Engineering an antibody Fv against a Streptomyces serine/threonine protein kinase

The target is a serine/threonine protein kinase from Streptomyces, or possibly one domain of it.

Target sequence: MRKSILAAAFAVTATAALTAPAGAVAPSSPVSAHVTPSVSAAARPSGTVPLSFSFIYRLDSSEWTQNAGRTSLTLNSCTSGSGRPFVVTLWEDGWTGDTNHGARTLTCKRGSSAVWKAPNKGDYYLSFTKGDDGDKIAGTASRTTP

Starting Fv, with the heavy and light chains each numbered sequentially: VH: QVQLVQSGAEVKKPGSSVKVSCKASGGSISSYPISWVRQAPGQGLEWMGWIYVYNGNTNYAQKFQGRVIITADESSNTAYMELNSLKSEDTAVYYCAKEDRDDYYSGGRLYTRYSVIWGQGTMVTVSS VL: DIVLTQTPLSLPVSLGDQASISCRSSQSLLNDLGENRLHWYLQKPGQSPKLLIYKGSNRASGVPDRFSGSGSGTDFTLKISRVEAEDLGVYFCSQKLRQIPITFGAGTKLELK

All structures and effects on binding described here are predicted by computation rather than measured in the laboratory.

Variant 1. Heavy S31T + P33A alters CDR-H1, where S31 has no steady target contact, while P33 lies against target G97 and hydrogen-bonds through its backbone to target T96. Predicted binding is improved, and the variant becomes the incumbent. A33 keeps the proline's contacts, T31 grazes target N120, and the pose shifts. Alanine may let the loop settle more easily, but neither mutation is tested alone.

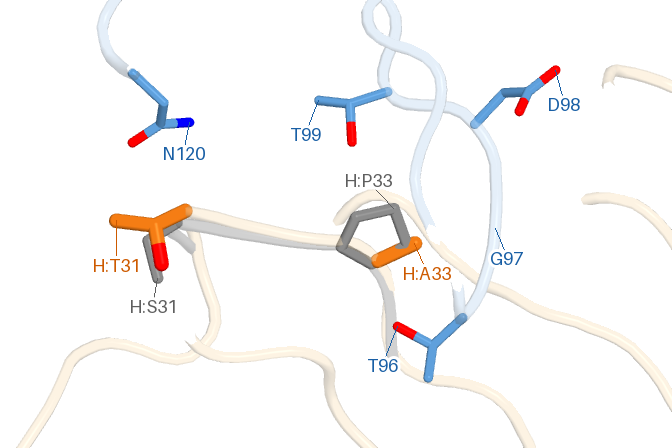
Heavy S31T + P33A near target T96, G97 and N120, with old side chains gray, new ones orange and target residues blue. These views use one predicted model apiece and draw its polar contacts as dashes; the description keeps to bonds found in a majority of the models.

Variant 2. Heavy R109F + light R37M replaces two arginines. Heavy R109 in CDR-H3 has no stable contact, whereas light R37 in CDR-L1 forms a salt bridge with target D93, hydrogen-bonds to the G94 backbone and rests against W95. Predicted binding is sharply reduced, and the incumbent stays. No reliable pose emerges. Losing the charge opposite D93 is a plausible cause, although the heavy mutation may contribute.

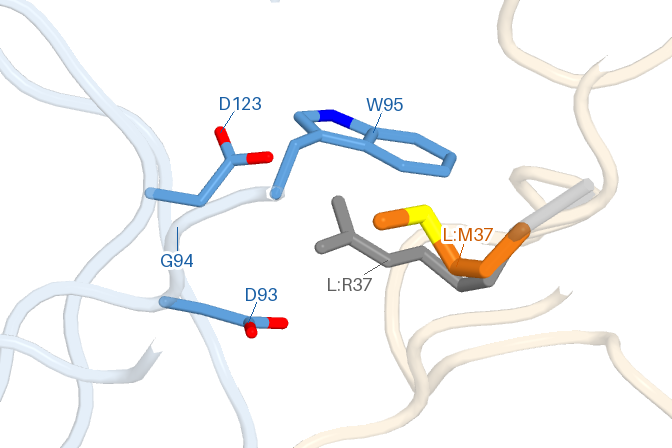
Light R37M beside target D93, G94, W95 and D123.

Variant 3. Light R37F changes that same partner of target D93, G94 and W95 on its own. The mutation is expected to reduce affinity greatly and is discarded. Again the complex cannot be modelled with confidence. Phenylalanine could in principle pack against tryptophan, but like methionine it lacks arginine's charge and hydrogen-bond donors, which this site appears to need.

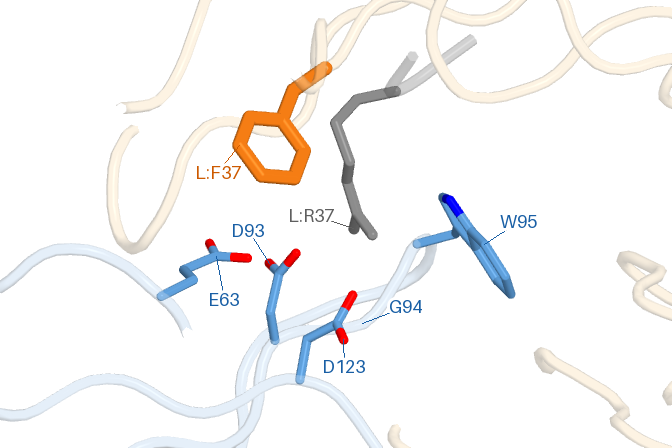
Light R37F among target E63, D93, G94, W95 and D123.

Variant 4. Heavy R101L + T112G falls in CDR-H3. R101 pairs with target E92 and hydrogen-bonds to the K121 backbone, while T112 only brushes K121. Predicted binding is much reduced, so the incumbent stands. The placement of the variant is uncertain. Leucine cannot reproduce arginine's polar contacts, and glycine may loosen the loop; either could be responsible.

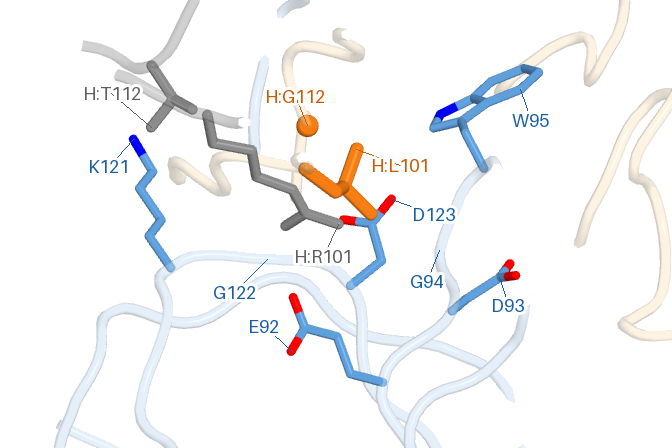
Heavy R101L + T112G near target E92, D93 and K121.

Variant 5. Heavy L110D replaces a CDR-H3 leucine whose backbone hydrogen-bonds to target K121. Predicted binding is improved, making this the incumbent. The pose shifts and D110 holds no steady contact, so direct contacts do not explain the gain. A negative charge in the neighborhood of K121 may be favorable.

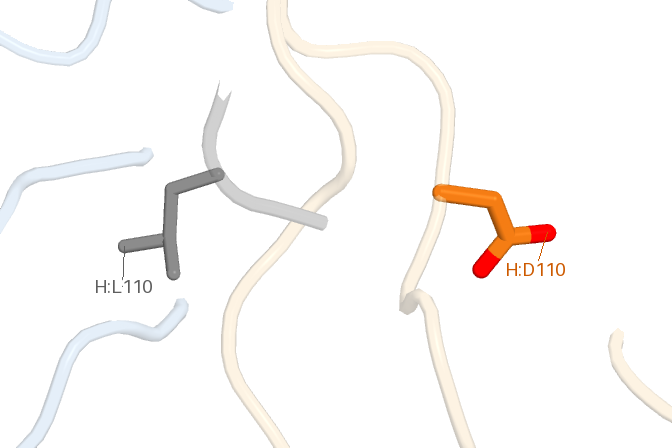
Heavy L110D, with no target residue close enough to draw.

Variant 6. Heavy V53A + light E35N combines a CDR-H2 position lacking stable contacts with a CDR-L1 glutamate close to the like charge of target D123. The pair is expected to enhance affinity and is carried forward. A53 still has no steady contact, and N35 just reaches D123. In the shifted pose, heavy N57 gains a hydrogen bond to target N100, while heavy R101 loses its salt bridge with target E92. Relief of repulsion is a likely benefit, though the two mutations are not separated.

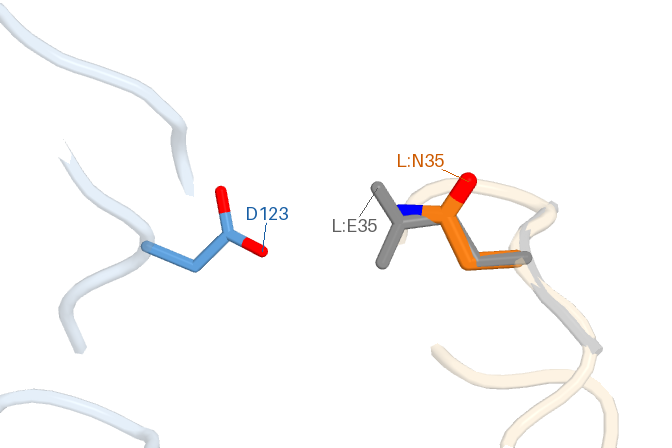
Light E35N beside target D123.

Variant 7. Heavy E99S + light Q99W changes both CDR3 loops. Heavy E99 packs against target G94 and W95 and hydrogen-bonds to the W95 backbone and to T96; light Q99 hydrogen-bonds to target Y125. Predicted binding drops steeply, and the incumbent is retained. Heavy S99 engages only target T96, while light W99 spreads over target R58, D60, W91 and Y125, with a hydrogen bond to D60. These additions apparently do not make up for the contacts surrendered, although the blame cannot be divided.

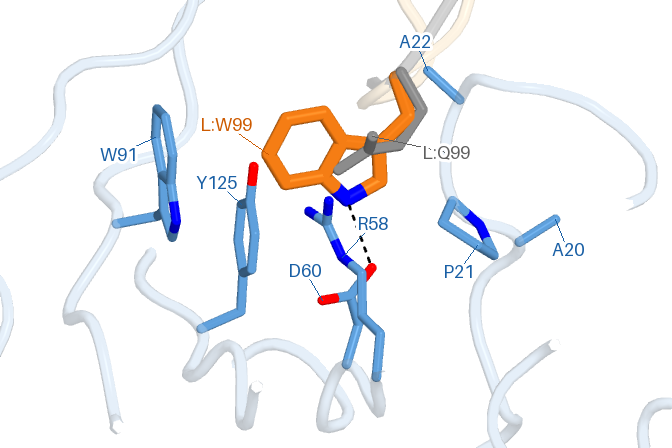
Light Q99W among target R58, D60, W91 and Y125.

Variant 8. Heavy Y32L + light Q95Y replaces a CDR-H1 tyrosine lying against target N120 and a CDR-L3 glutamine that skims target W95. Predicted binding is essentially unchanged, and neither mutation is kept. Heavy L32 lightly touches target E92, T99 and N120, and light Y95 remains marginal to target W95. Both positions seem tolerant, unless opposing effects cancel.

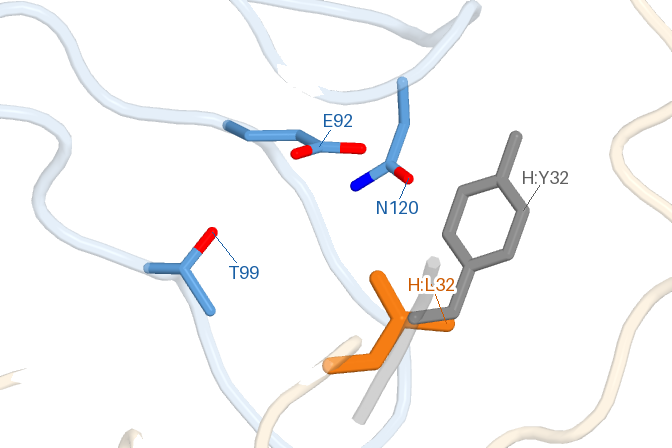
Heavy Y32L near target E92, T99 and N120.

Variant 9. Heavy A33S + S35H alters two CDR-H1 residues that hydrogen-bond to target T96; A33 also packs against target G97, and S35 against T96. A large reduction in affinity is expected, and the incumbent remains. No dependable pose is found. Histidine may be too bulky so close to the target backbone, but the serine at heavy 33 could share the responsibility.

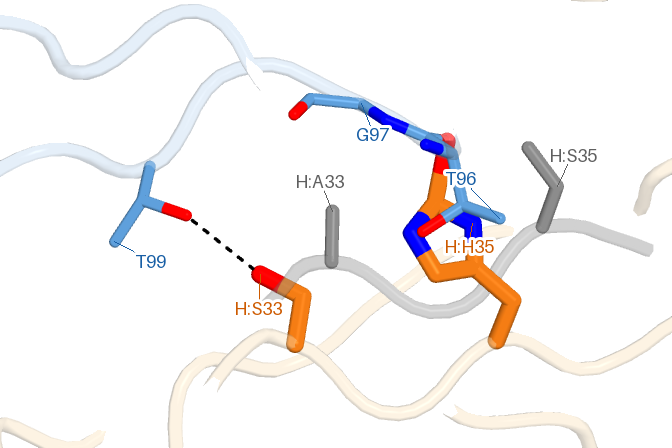
Heavy A33S + S35H next to target T96, G97 and T99.

Variant 10. Heavy S106D changes a CDR-H3 serine with no lasting target contact. Predicted binding is improved, and this variant takes over as incumbent. D106 has no steady contact either, but the pose shifts. Heavy R101 regains its salt bridge with target E92 and hydrogen-bonds to the target D93 backbone, and light R37 recovers its bond to the target G94 backbone. The benefit is probably indirect, perhaps through the shape of CDR-H3.

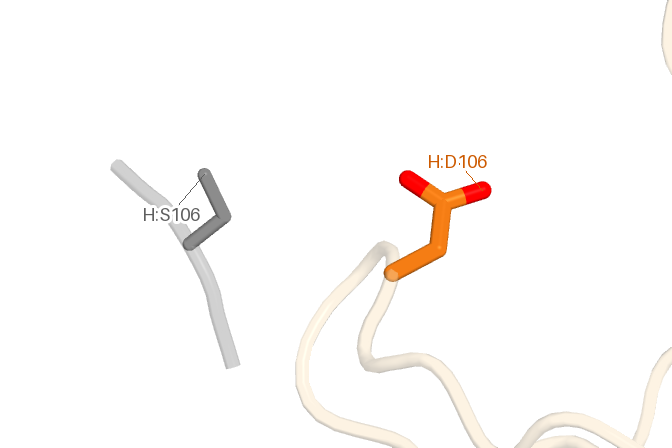
Heavy S106D, with no target residue within drawing range.

Variant 11. Heavy A33P + light Q99K restores the proline beside target T96 and G97 and replaces a glutamine that now hydrogen-bonds to target D98 and Y125. Predicted binding is reduced, so the pair is dropped. Heavy P33 makes the same contacts as alanine. Light K99 gains a salt bridge with target D60 but loses the hydrogen bonds and approaches the positive target R58. That trade may be unfavorable, though the proline could also matter.

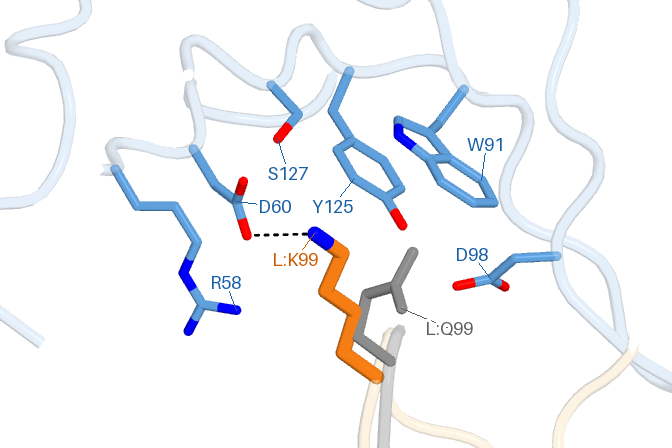
Light Q99K among target R58, D60, D98 and Y125.

Variant 12. Heavy S35N + Y52T replaces the serine against target T96 and a CDR-H2 tyrosine that covers target T99 and H101. The combination is expected to reduce affinity markedly and is not adopted. N35 keeps the serine's contacts, while T52 reaches only T99. The pose shifts, bringing heavy Y54 onto target H101, but heavy A33, W50 and E99 each lose an interaction with target T96. Crowding at heavy 35, the missing ring at heavy 52, or both may disturb the fit.

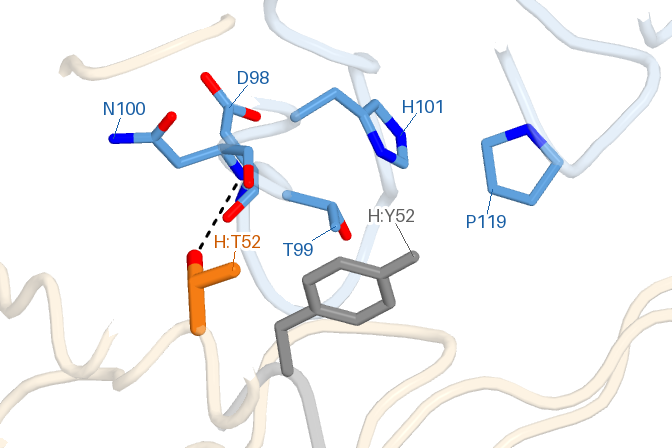
Heavy Y52T near target T99, N100 and H101.

Variant 13. Heavy Y111M replaces a CDR-H3 tyrosine without a steady target contact. Predicted binding is about the same, and the incumbent holds. M111 merely grazes target K121, suggesting that this side chain contributes little to the interface.

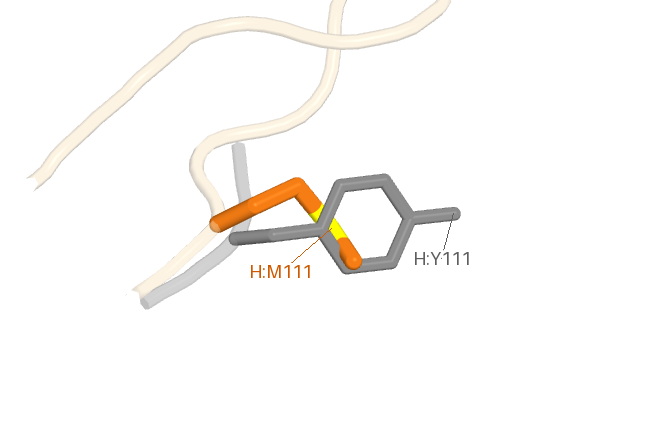
Heavy Y111M, with no target residue near enough to show.

Variant 14. Heavy D110K reverses the charge of a residue now in light contact with target K121. Predicted binding is strongly reduced, and the aspartate stays. K110 has no stable contact, and heavy E99 loses a hydrogen bond to the target T96 backbone. The predicted preference for aspartate over both leucine and lysine suggests an electrostatic effect involving K121.

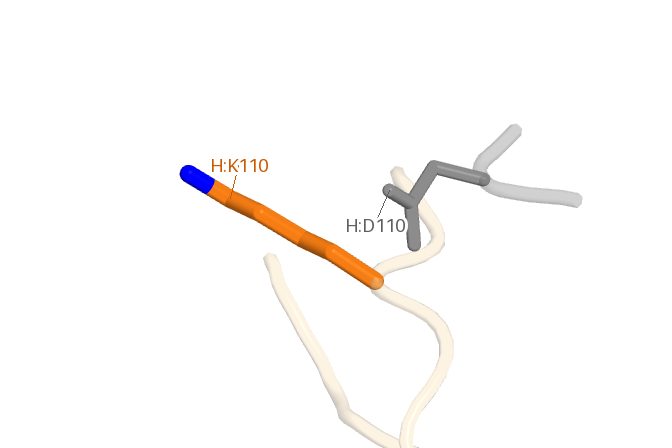
Heavy D110K, with no target residue close enough to appear.

Variant 15. Heavy Y111H returns to the tyrosine that lacks a steady target partner. No appreciable change in affinity is expected, and the incumbent is kept. H111 also makes no lasting contact, although neighboring heavy D110 forms a salt bridge with target K121. As with methionine, the position appears permissive.

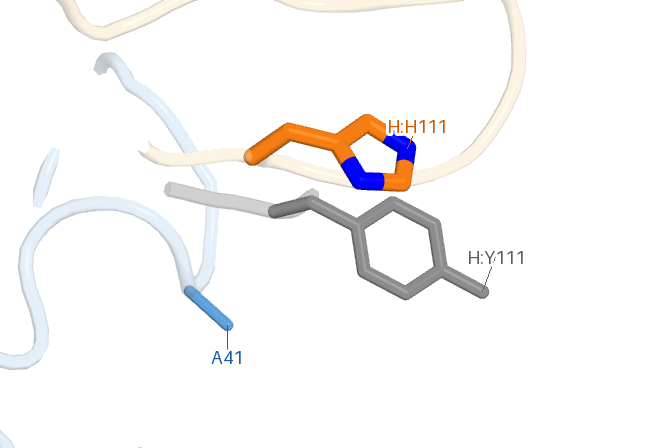
Heavy Y111H near target A41.

Variant 16. Heavy S35D + light R37N changes the serine bonded to the target T96 backbone and the arginine engaging target D93, G94 and W95. Predicted binding is severely reduced, leaving the incumbent in place. The pose cannot be assigned reliably. The pair adds negative charge and removes positive charge beside an acidic target loop, so either mutation could plausibly do harm.

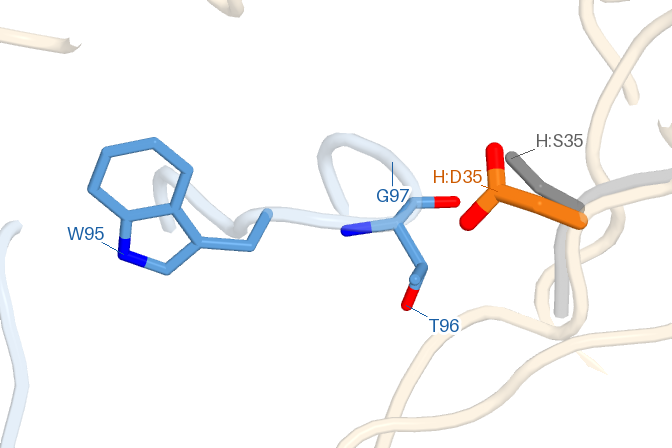
Heavy S35D beside target W95, T96 and G97.

Variant 17. Light Q99L alone replaces the glutamine that hydrogen-bonds to target D98 and Y125. It is expected to reduce affinity and is set aside. The pose shifts, L99 packs against target F10, V25 and D60, and heavy E99, R101 and Y114 lose interactions with the central target loop. Like the tryptophan and lysine variants, this one loses the hydrogen bond to Y125, suggesting that the neutral amide suits the site.

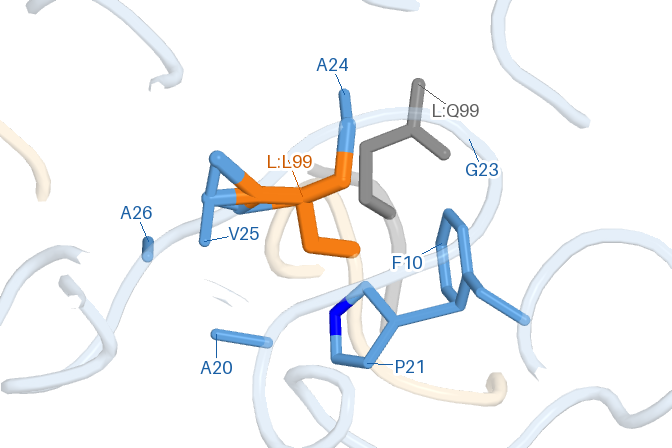
Light Q99L near target F10, A24 and V25.

The best design overall is variant 10, which carries heavy S31T + P33A + V53A + S106D + L110D and light E35N. Its predicted binding is greatly improved over the start, and its interface is modelled with confidence.

Final sequence: VH: QVQLVQSGAEVKKPGSSVKVSCKASGGSISTYAISWVRQAPGQGLEWMGWIYAYNGNTNYAQKFQGRVIITADESSNTAYMELNSLKSEDTAVYYCAKEDRDDYYDGGRDYTRYSVIWGQGTMVTVSS VL: DIVLTQTPLSLPVSLGDQASISCRSSQSLLNDLGNNRLHWYLQKPGQSPKLLIYKGSNRASGVPDRFSGSGSGTDFTLKISRVEAEDLGVYFCSQKLRQIPITFGAGTKLELK

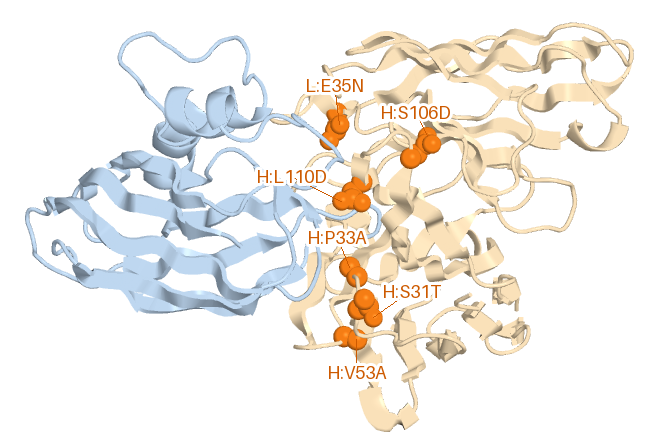
The final complex, with the target pale blue, the binder pale orange and side chains that differ from the start as orange spheres.

The predictions favor a binder that surrounds the target loop from D93 to D98. Its acidic residues are met by positive side chains, with light R37 at D93 and light K96 at D93 and D98, while heavy R101 pairs with the adjacent target E92. Target W95 is enclosed by heavy E99 and Y114 and light R37, H39, K55 and K96. Target T96 and G97 appear to suit the small heavy A33 and S35, with the aromatic heavy W50 and Y52 alongside. Light Q99 supplies a neutral hydrogen-bonding partner for target D98 and Y125. Of these positions, only light 37 and 99 are probed by single mutations.

At the margins, the predictions favor aspartate at heavy 106 and 110 and, less certainly, a neutral light 35 near target D123; heavy 111 tolerates change. They disfavor replacing the arginine at light 37, putting leucine at light 99 and placing a positive charge at heavy 110. On the evidence of paired mutations only, they also argue against enlarging heavy S35 or giving up heavy Y52, E99 or R101.